# A minibinder against a Streptomyces dehydratase

The target was a dehydratase from Streptomyces, possibly a single domain of it, and the binder had 72 residues.

Target sequence: MRIFSDLDELVSAKGEHLGHSDWLELTPRRVCNFAAASSGGPARLAAVEEGAGAWGGSAAGGDIGGPLLLGLLPAMMREIFMVERCGTALNFGLERARFGPPVPVGSRVRGEGELSGAYGVPGGWLVSVRMTVELEGGRLPPACEADTVSLFLV

Starting design: MKIRAERIGLRVSVEVEFDNGYTLRLEFFIPKDDKEKYAKMYKEGLKFIARFVGAPPDFPEKVIEEYLKEIS

Predicted complex (target, then binder):
Amino acid sequence: MRIFSDLDELVSAKGEHLGHSDWLELTPRRVCNFAAASSGGPARLAAVEEGAGAWGGSAAGGDIGGPLLLGLLPAMMREIFMVERCGTALNFGLERARFGPPVPVGSRVRGEGELSGAYGVPGGWLVSVRMTVELEGGRLPPACEADTVSLFLV
Amino acid sequence: MKIRAERIGLRVSVEVEFDNGYTLRLEFFIPKDDKEKYAKMYKEGLKFIARFVGAPPDFPEKVIEEYLKEIS
């Protein structure tokens, strides 16, 4: 994990690789938990797990679509870098995503981040991170690529 | 919400413009087989994207609808 003392240090690293997250196994339960998060929150998790047969049938039959894997990005980014002295960091948006072939259930994936841009705004910075979700074993193309934007406030 | 889709080789590029001017570009792999299965997987995953970007409730359905037109 790269640790930046403040926003000025982060901005100065524009164009640099930030590193990668740990490997994550895409178990059927983990896929089900991502589906529950999209459906509304903790109270719905049990209902989605009970209905996981419909999701699990599709997931157990092989593959996880790339758009679902974007749900991993916030957690992966928290493993890759942090800024010690900043006020607030918000997930501000997603500008672009490219999805490769679906990933088999049981695959191990990790995120890799590149600091692709930083733009001054009143009270802080809009920071762009290009994220790549790669498979263990180095399959090309990767599972997905995404251009993310975060708002860092002083 | 305005959505435009274009097939580019083995992908469909879907560009979404939201009412507040925010734009999002998504590129989907076109499978050789099982097109309906993949469309269902994409649609379910678009629910995560909708939460991530704060999209309207009909975003997943409308995006996949345009995707399917391009691969028909």

Every structure and effect described here came from a computational prediction of the interface, not from measurement.

The binder's third strand paired with the edge of a target strand, R25 and E27 forming backbone hydrogen bonds to target E95, A97 and F99. From the neighbouring second strand, R11 reached target R98. The binder's first helix lay against target P67, L70 and surrounding loops. Each variant was built from, and compared with, the best design so far, called the reference. Residues are the binder's unless marked as the target's.

## The strands and the helix beside them

R to Y at position 11, with L to K at position 26, was predicted to be harmful. R11 had rested on target R98, and L26 on target F99. The variant had no reliable placement, so its contacts were unknown, but a charged lysine would plausibly suit that aromatic ring poorly.

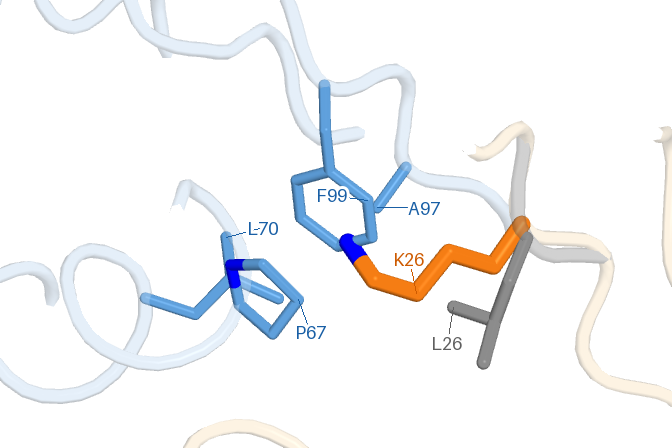
L to K at position 26, overlaid on the reference pose near target A97 and F99, with old side chains gray, new ones orange and target residues blue. Throughout, dashed lines are the polar contacts of just the one model drawn; a bond that most other predictions lack is treated as absent in the text.

Changing L to Q at position 46 and K to Y at position 47 was also predicted to be harmful. The original helix residues had only grazed target P67 and S38, respectively, which did little to explain why the binding mode became uncertain.

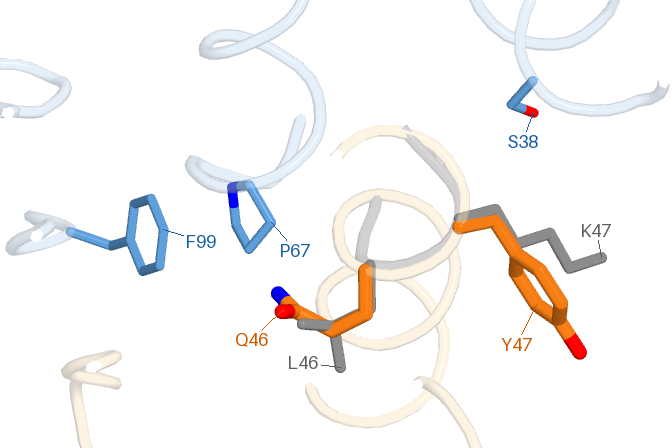
L to Q at position 46 and K to Y at position 47, overlaid on the reference pose near target S38, P67 and F99.

The next variant, L to Y at position 24 and E to D at position 27, was predicted to be harmful. L24 had lain against target L94 and E95, while E27 had formed a salt bridge with target R98. No dependable pose emerged; the shorter aspartate may have reached the arginine less easily.

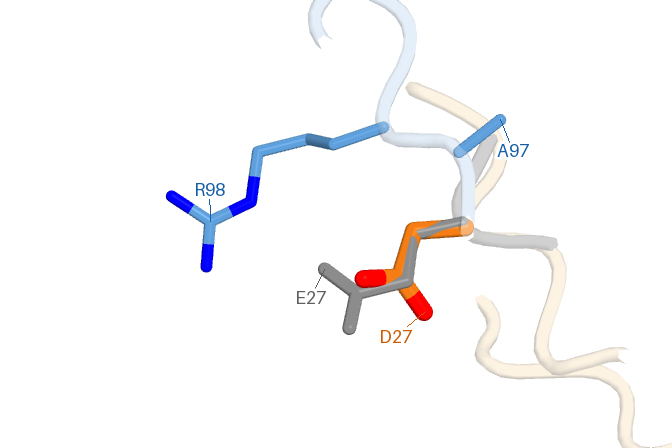
E to D at position 27, overlaid on the reference pose near target A97 and R98.

Together, L to N at position 24, F to Y at position 29 and K to L at position 37 were predicted to be harmful. F29 had covered target G100 and P101, and K37 had been peripheral. The placement was unresolved, though polar asparagine seemed a poor substitute for leucine against target L94.

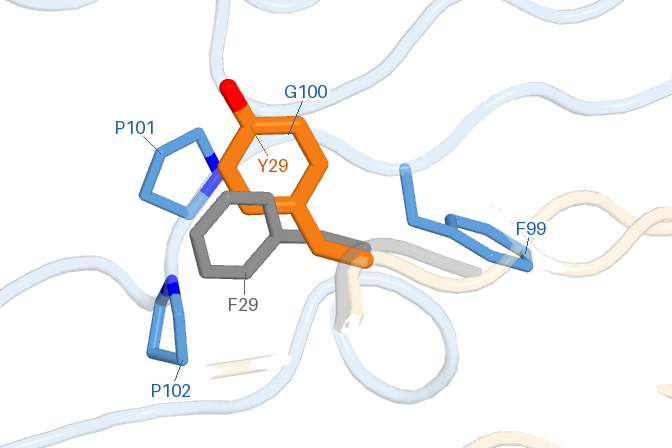
F to Y at position 29, overlaid on the reference pose near target F99 through P102.

R to K at position 11, L to M at position 24 and F to I at position 52 were predicted to be harmful as a set. These conservative mutations altered side chains that had met target R98, L94 and N91. Without a trustworthy pose, none could be singled out.

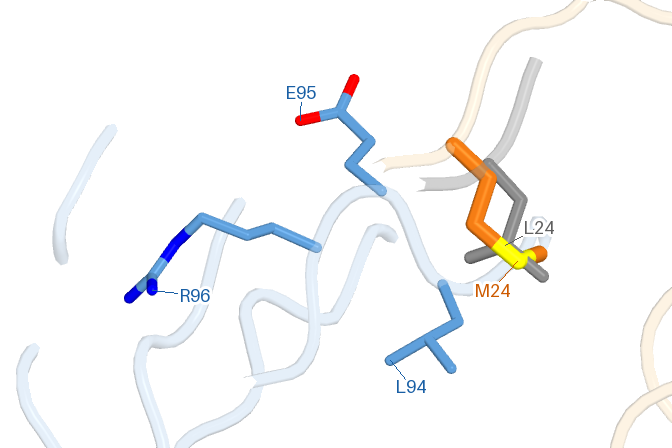
L to M at position 24, near target L94, E95 and R96.

The pair E to D at position 44 and L to M at position 46 was predicted to be helpful. D44 kept the contact with target W55. Where L46 had only brushed target P67, M46 settled against both P67 and F99. Flexible methionine may have fitted this nonpolar patch well, although neither mutation was tested alone. This variant became the reference.

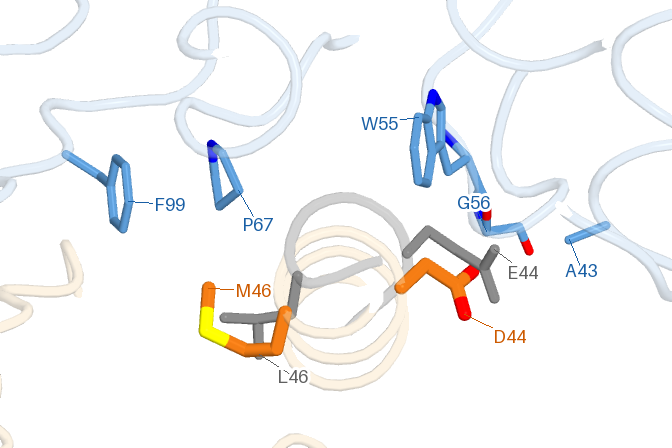
E to D at position 44 and L to M at position 46, near target W55, P67 and F99.

## Around target R98

R to F at position 11, S to A at position 13 and F to Y at position 29 were predicted to be strongly helpful. F11 still lay on target R98, now without repulsion between like charges, and also reached target P141. Aromatic rings pack well against arginine and proline, a likely contribution. A13 made no lasting contact, and Y29 retained target G100 and P101 but lost P102. E27 gained a salt bridge to target R96. All three mutations were carried into the new reference.

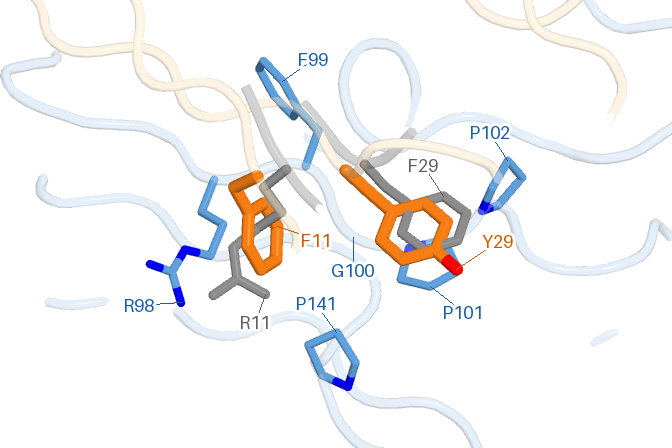
R to F at position 11 and F to Y at position 29, near target R98, P101 and P141.

E to L at position 27, alongside G to T at position 45, was predicted to be very harmful. L27 kept the backbone hydrogen bonds but could not form salt bridges with target R96 and R98. T45 pressed against target G66, P67 and F99, while L26 lost F99. Lost charge pairing, crowding, or both could have been responsible.

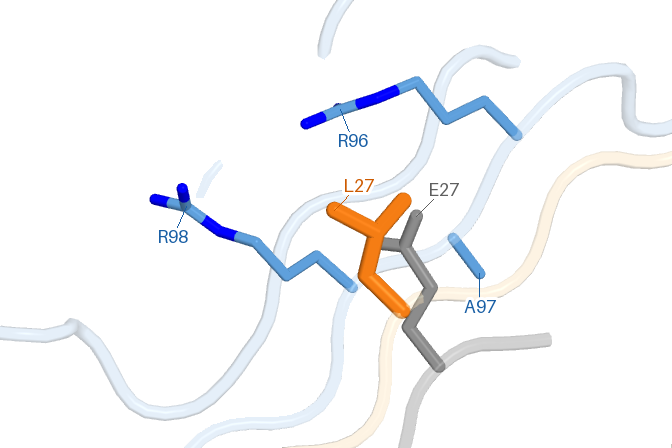
E to L at position 27, near target R96, A97 and R98.

A variant carrying F to L at position 11, Y to F at position 38 and D to E at position 44 was predicted to be strongly harmful. L11 touched target R98 but no longer P141. F38 stayed on target P102, and E44 lay against target W55. The missing ring at position 11 was the most evident suspect.

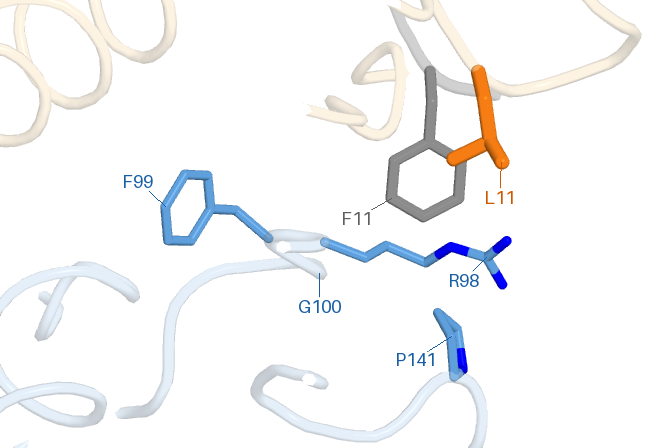
F to L at position 11, near target R98 and P141.

## The helix surface and its neighbours

A to V at position 39, M to L at position 46 and R to K at position 51 were predicted to be harmless, leaving the reference in place. Position 39 stayed clear of the target and position 51 remained marginal. L46 gave up target P67 and F99, while K37 gained a salt bridge to target D63. Methionine therefore appeared dispensable in this combination.

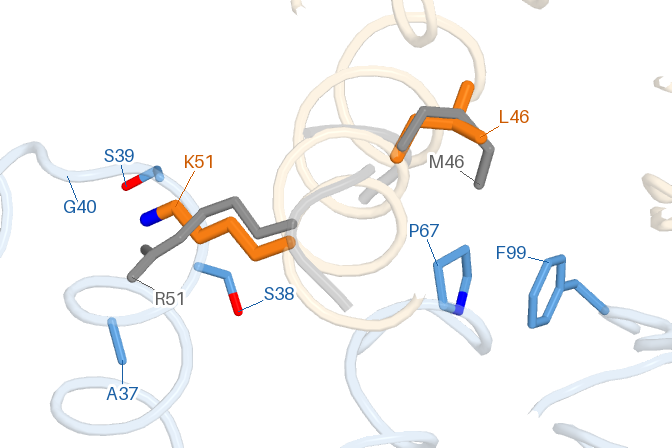
M to L at position 46 and R to K at position 51, near target S38, P67 and F99.

Replacing F with Q at position 11 and R with Y at position 51 was predicted to be very harmful. Q11 hydrogen-bonded to target R98 but lost P141, Y51 made no persistent contact, and the binder shifted. The hydrogen bond apparently could not compensate for the other changes.

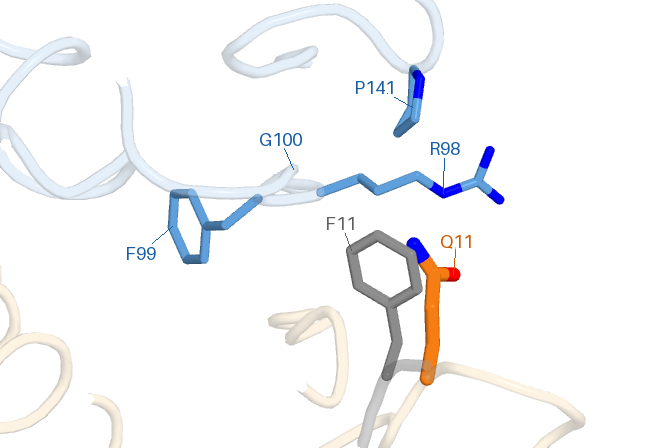
F to Q at position 11, near target R98 and P141.

Two charge reversals, K to E at position 37 and D to R at position 44, were predicted to be harmless. Both new side chains only skimmed target A54, with R44 also near target E50. Such loose contact probably explained the tolerance. The reference was unchanged.

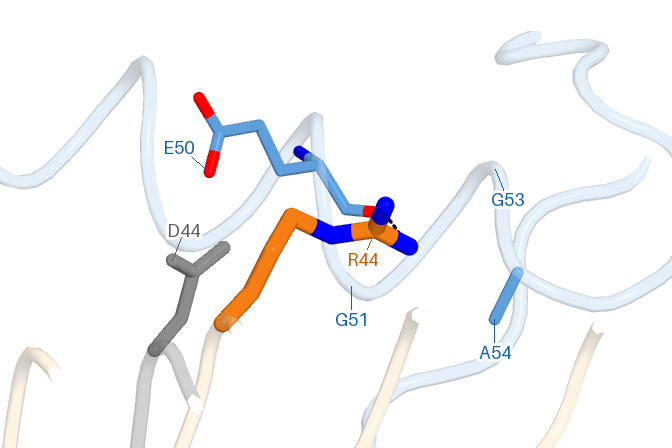
D to R at position 44, near target E50 and A54.

L to R at position 24, combined with F to L at position 48, was predicted to be severely harmful. R24 largely withdrew from target L94 and E95, and Y22 lost its hydrogen bond to the backbone of target L94. L48 met target V48 instead of S38 and G71. Both M46 and I49 left target F99, suggesting disruption along strand and helix alike.

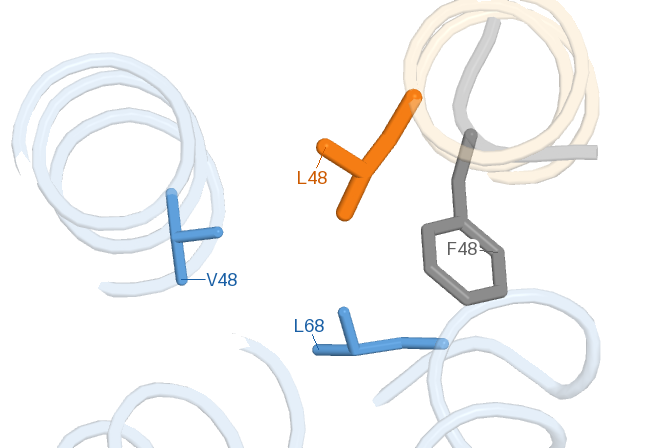
F to L at position 48, near target V48 and L68, with the old binder overlaid on the new pose.

## The strand edge and the target loops

E to H at position 27 and G to S at position 45 were predicted to be strongly harmful. Histidine preserved the strand pairing but lost the salt bridges to target R96 and R98. Serine contacted target P67 and F99, and L26 again lost F99. As before, the effects of losing the acid and enlarging the glycine could not be separated.

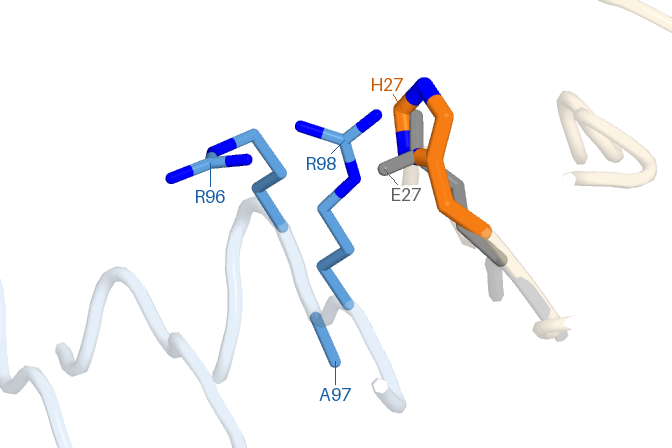
E to H at position 27, near target R96, A97 and R98.

Taken together, L to Y at position 24, F to Y at position 48 and R to M at position 51 were predicted to be very harmful. Y24 kept target L94 but lost E95, Y48 moved from target S38 and G71 to W55, and M51 remained peripheral. The binder shifted and Y22 lost its hydrogen bond, perhaps because the larger side chains did not fit the original pose.

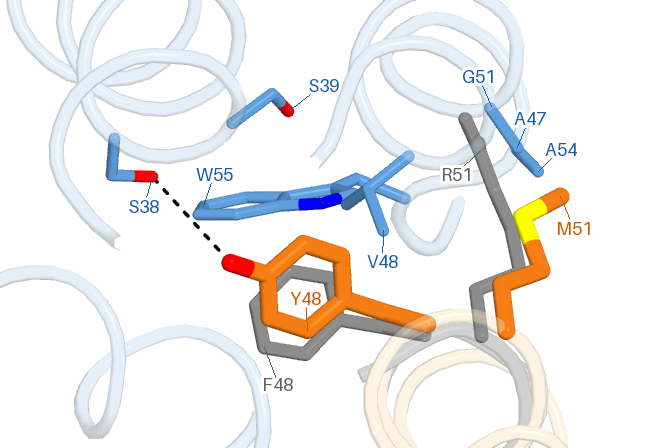
F to Y at position 48 and R to M at position 51, near target S38, V48 and W55, with the old binder overlaid on the new pose.

F to L at position 28, with D to H at position 44, was predicted to be harmless. L28 maintained contact with target F99, and H44 lay against target A54 and W55. Y42 gained contact with target F99 as L26 and M46 lost it, possibly an even exchange. The reference stood.

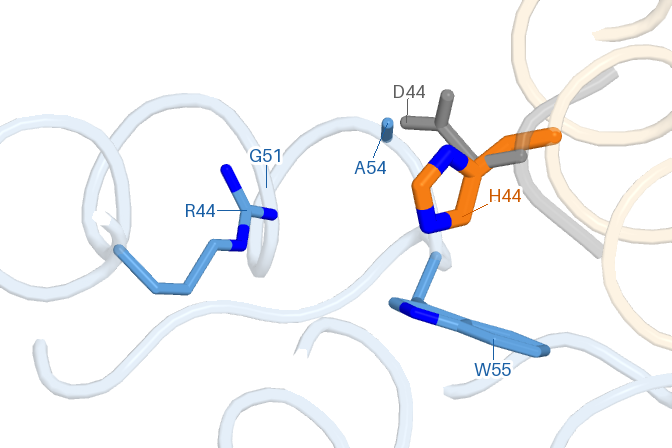
D to H at position 44, near target A54 and W55.

R to Y at position 25, Y to F at position 29 and K to H at position 40 were predicted to be strongly harmful. R25 and Y29 had both hydrogen-bonded to the target strand through their backbones, with R25 also lying along target R96; K40 had scarcely reached target A54. The variant had no credible pose, leaving the cause unclear.

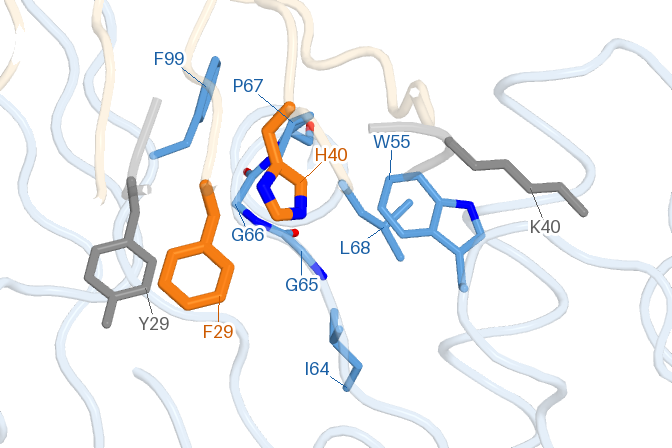
Y to F at position 29 and K to H at position 40, overlaid on the reference pose near target W55, P67 and F99.

## What the target wants from a binder

The best design carried F11, A13, Y29, D44 and M46. It was predicted to be far better than the start, with a confidently modelled interface.

Final design: MKIRAERIGLFVAVEVEFDNGYTLRLEFYIPKDDKEKYAKMYKDGMKFIARFVGAPPDFPEKVIEEYLKEIS

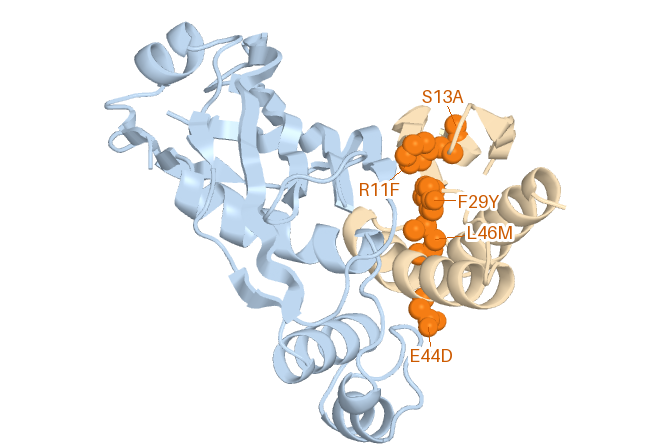
The final complex, with the target pale blue, the binder pale orange and side chains that differ from the start as orange spheres.

The predictions favored a binder strand paired with target E95, A97 and F99, carrying glutamate at position 27 for target R96 and R98, leucine at position 24 against target L94, and an aromatic residue at position 29 over target G100 and P101. They favored phenylalanine at position 11, spanning target R98 and P141, and nonpolar side chains at positions 26, 28, 46 and 49 around target F99. In the helix they favored keeping G45 and F48, while positions 37 and 44 accepted either charge.

The changes to avoid were those found only in disfavored variants: replacing L24, E27 or F48, enlarging G45, placing lysine at position 26, or removing the ring from position 11. Because mutations always came in groups, these individual preferences remained inferences.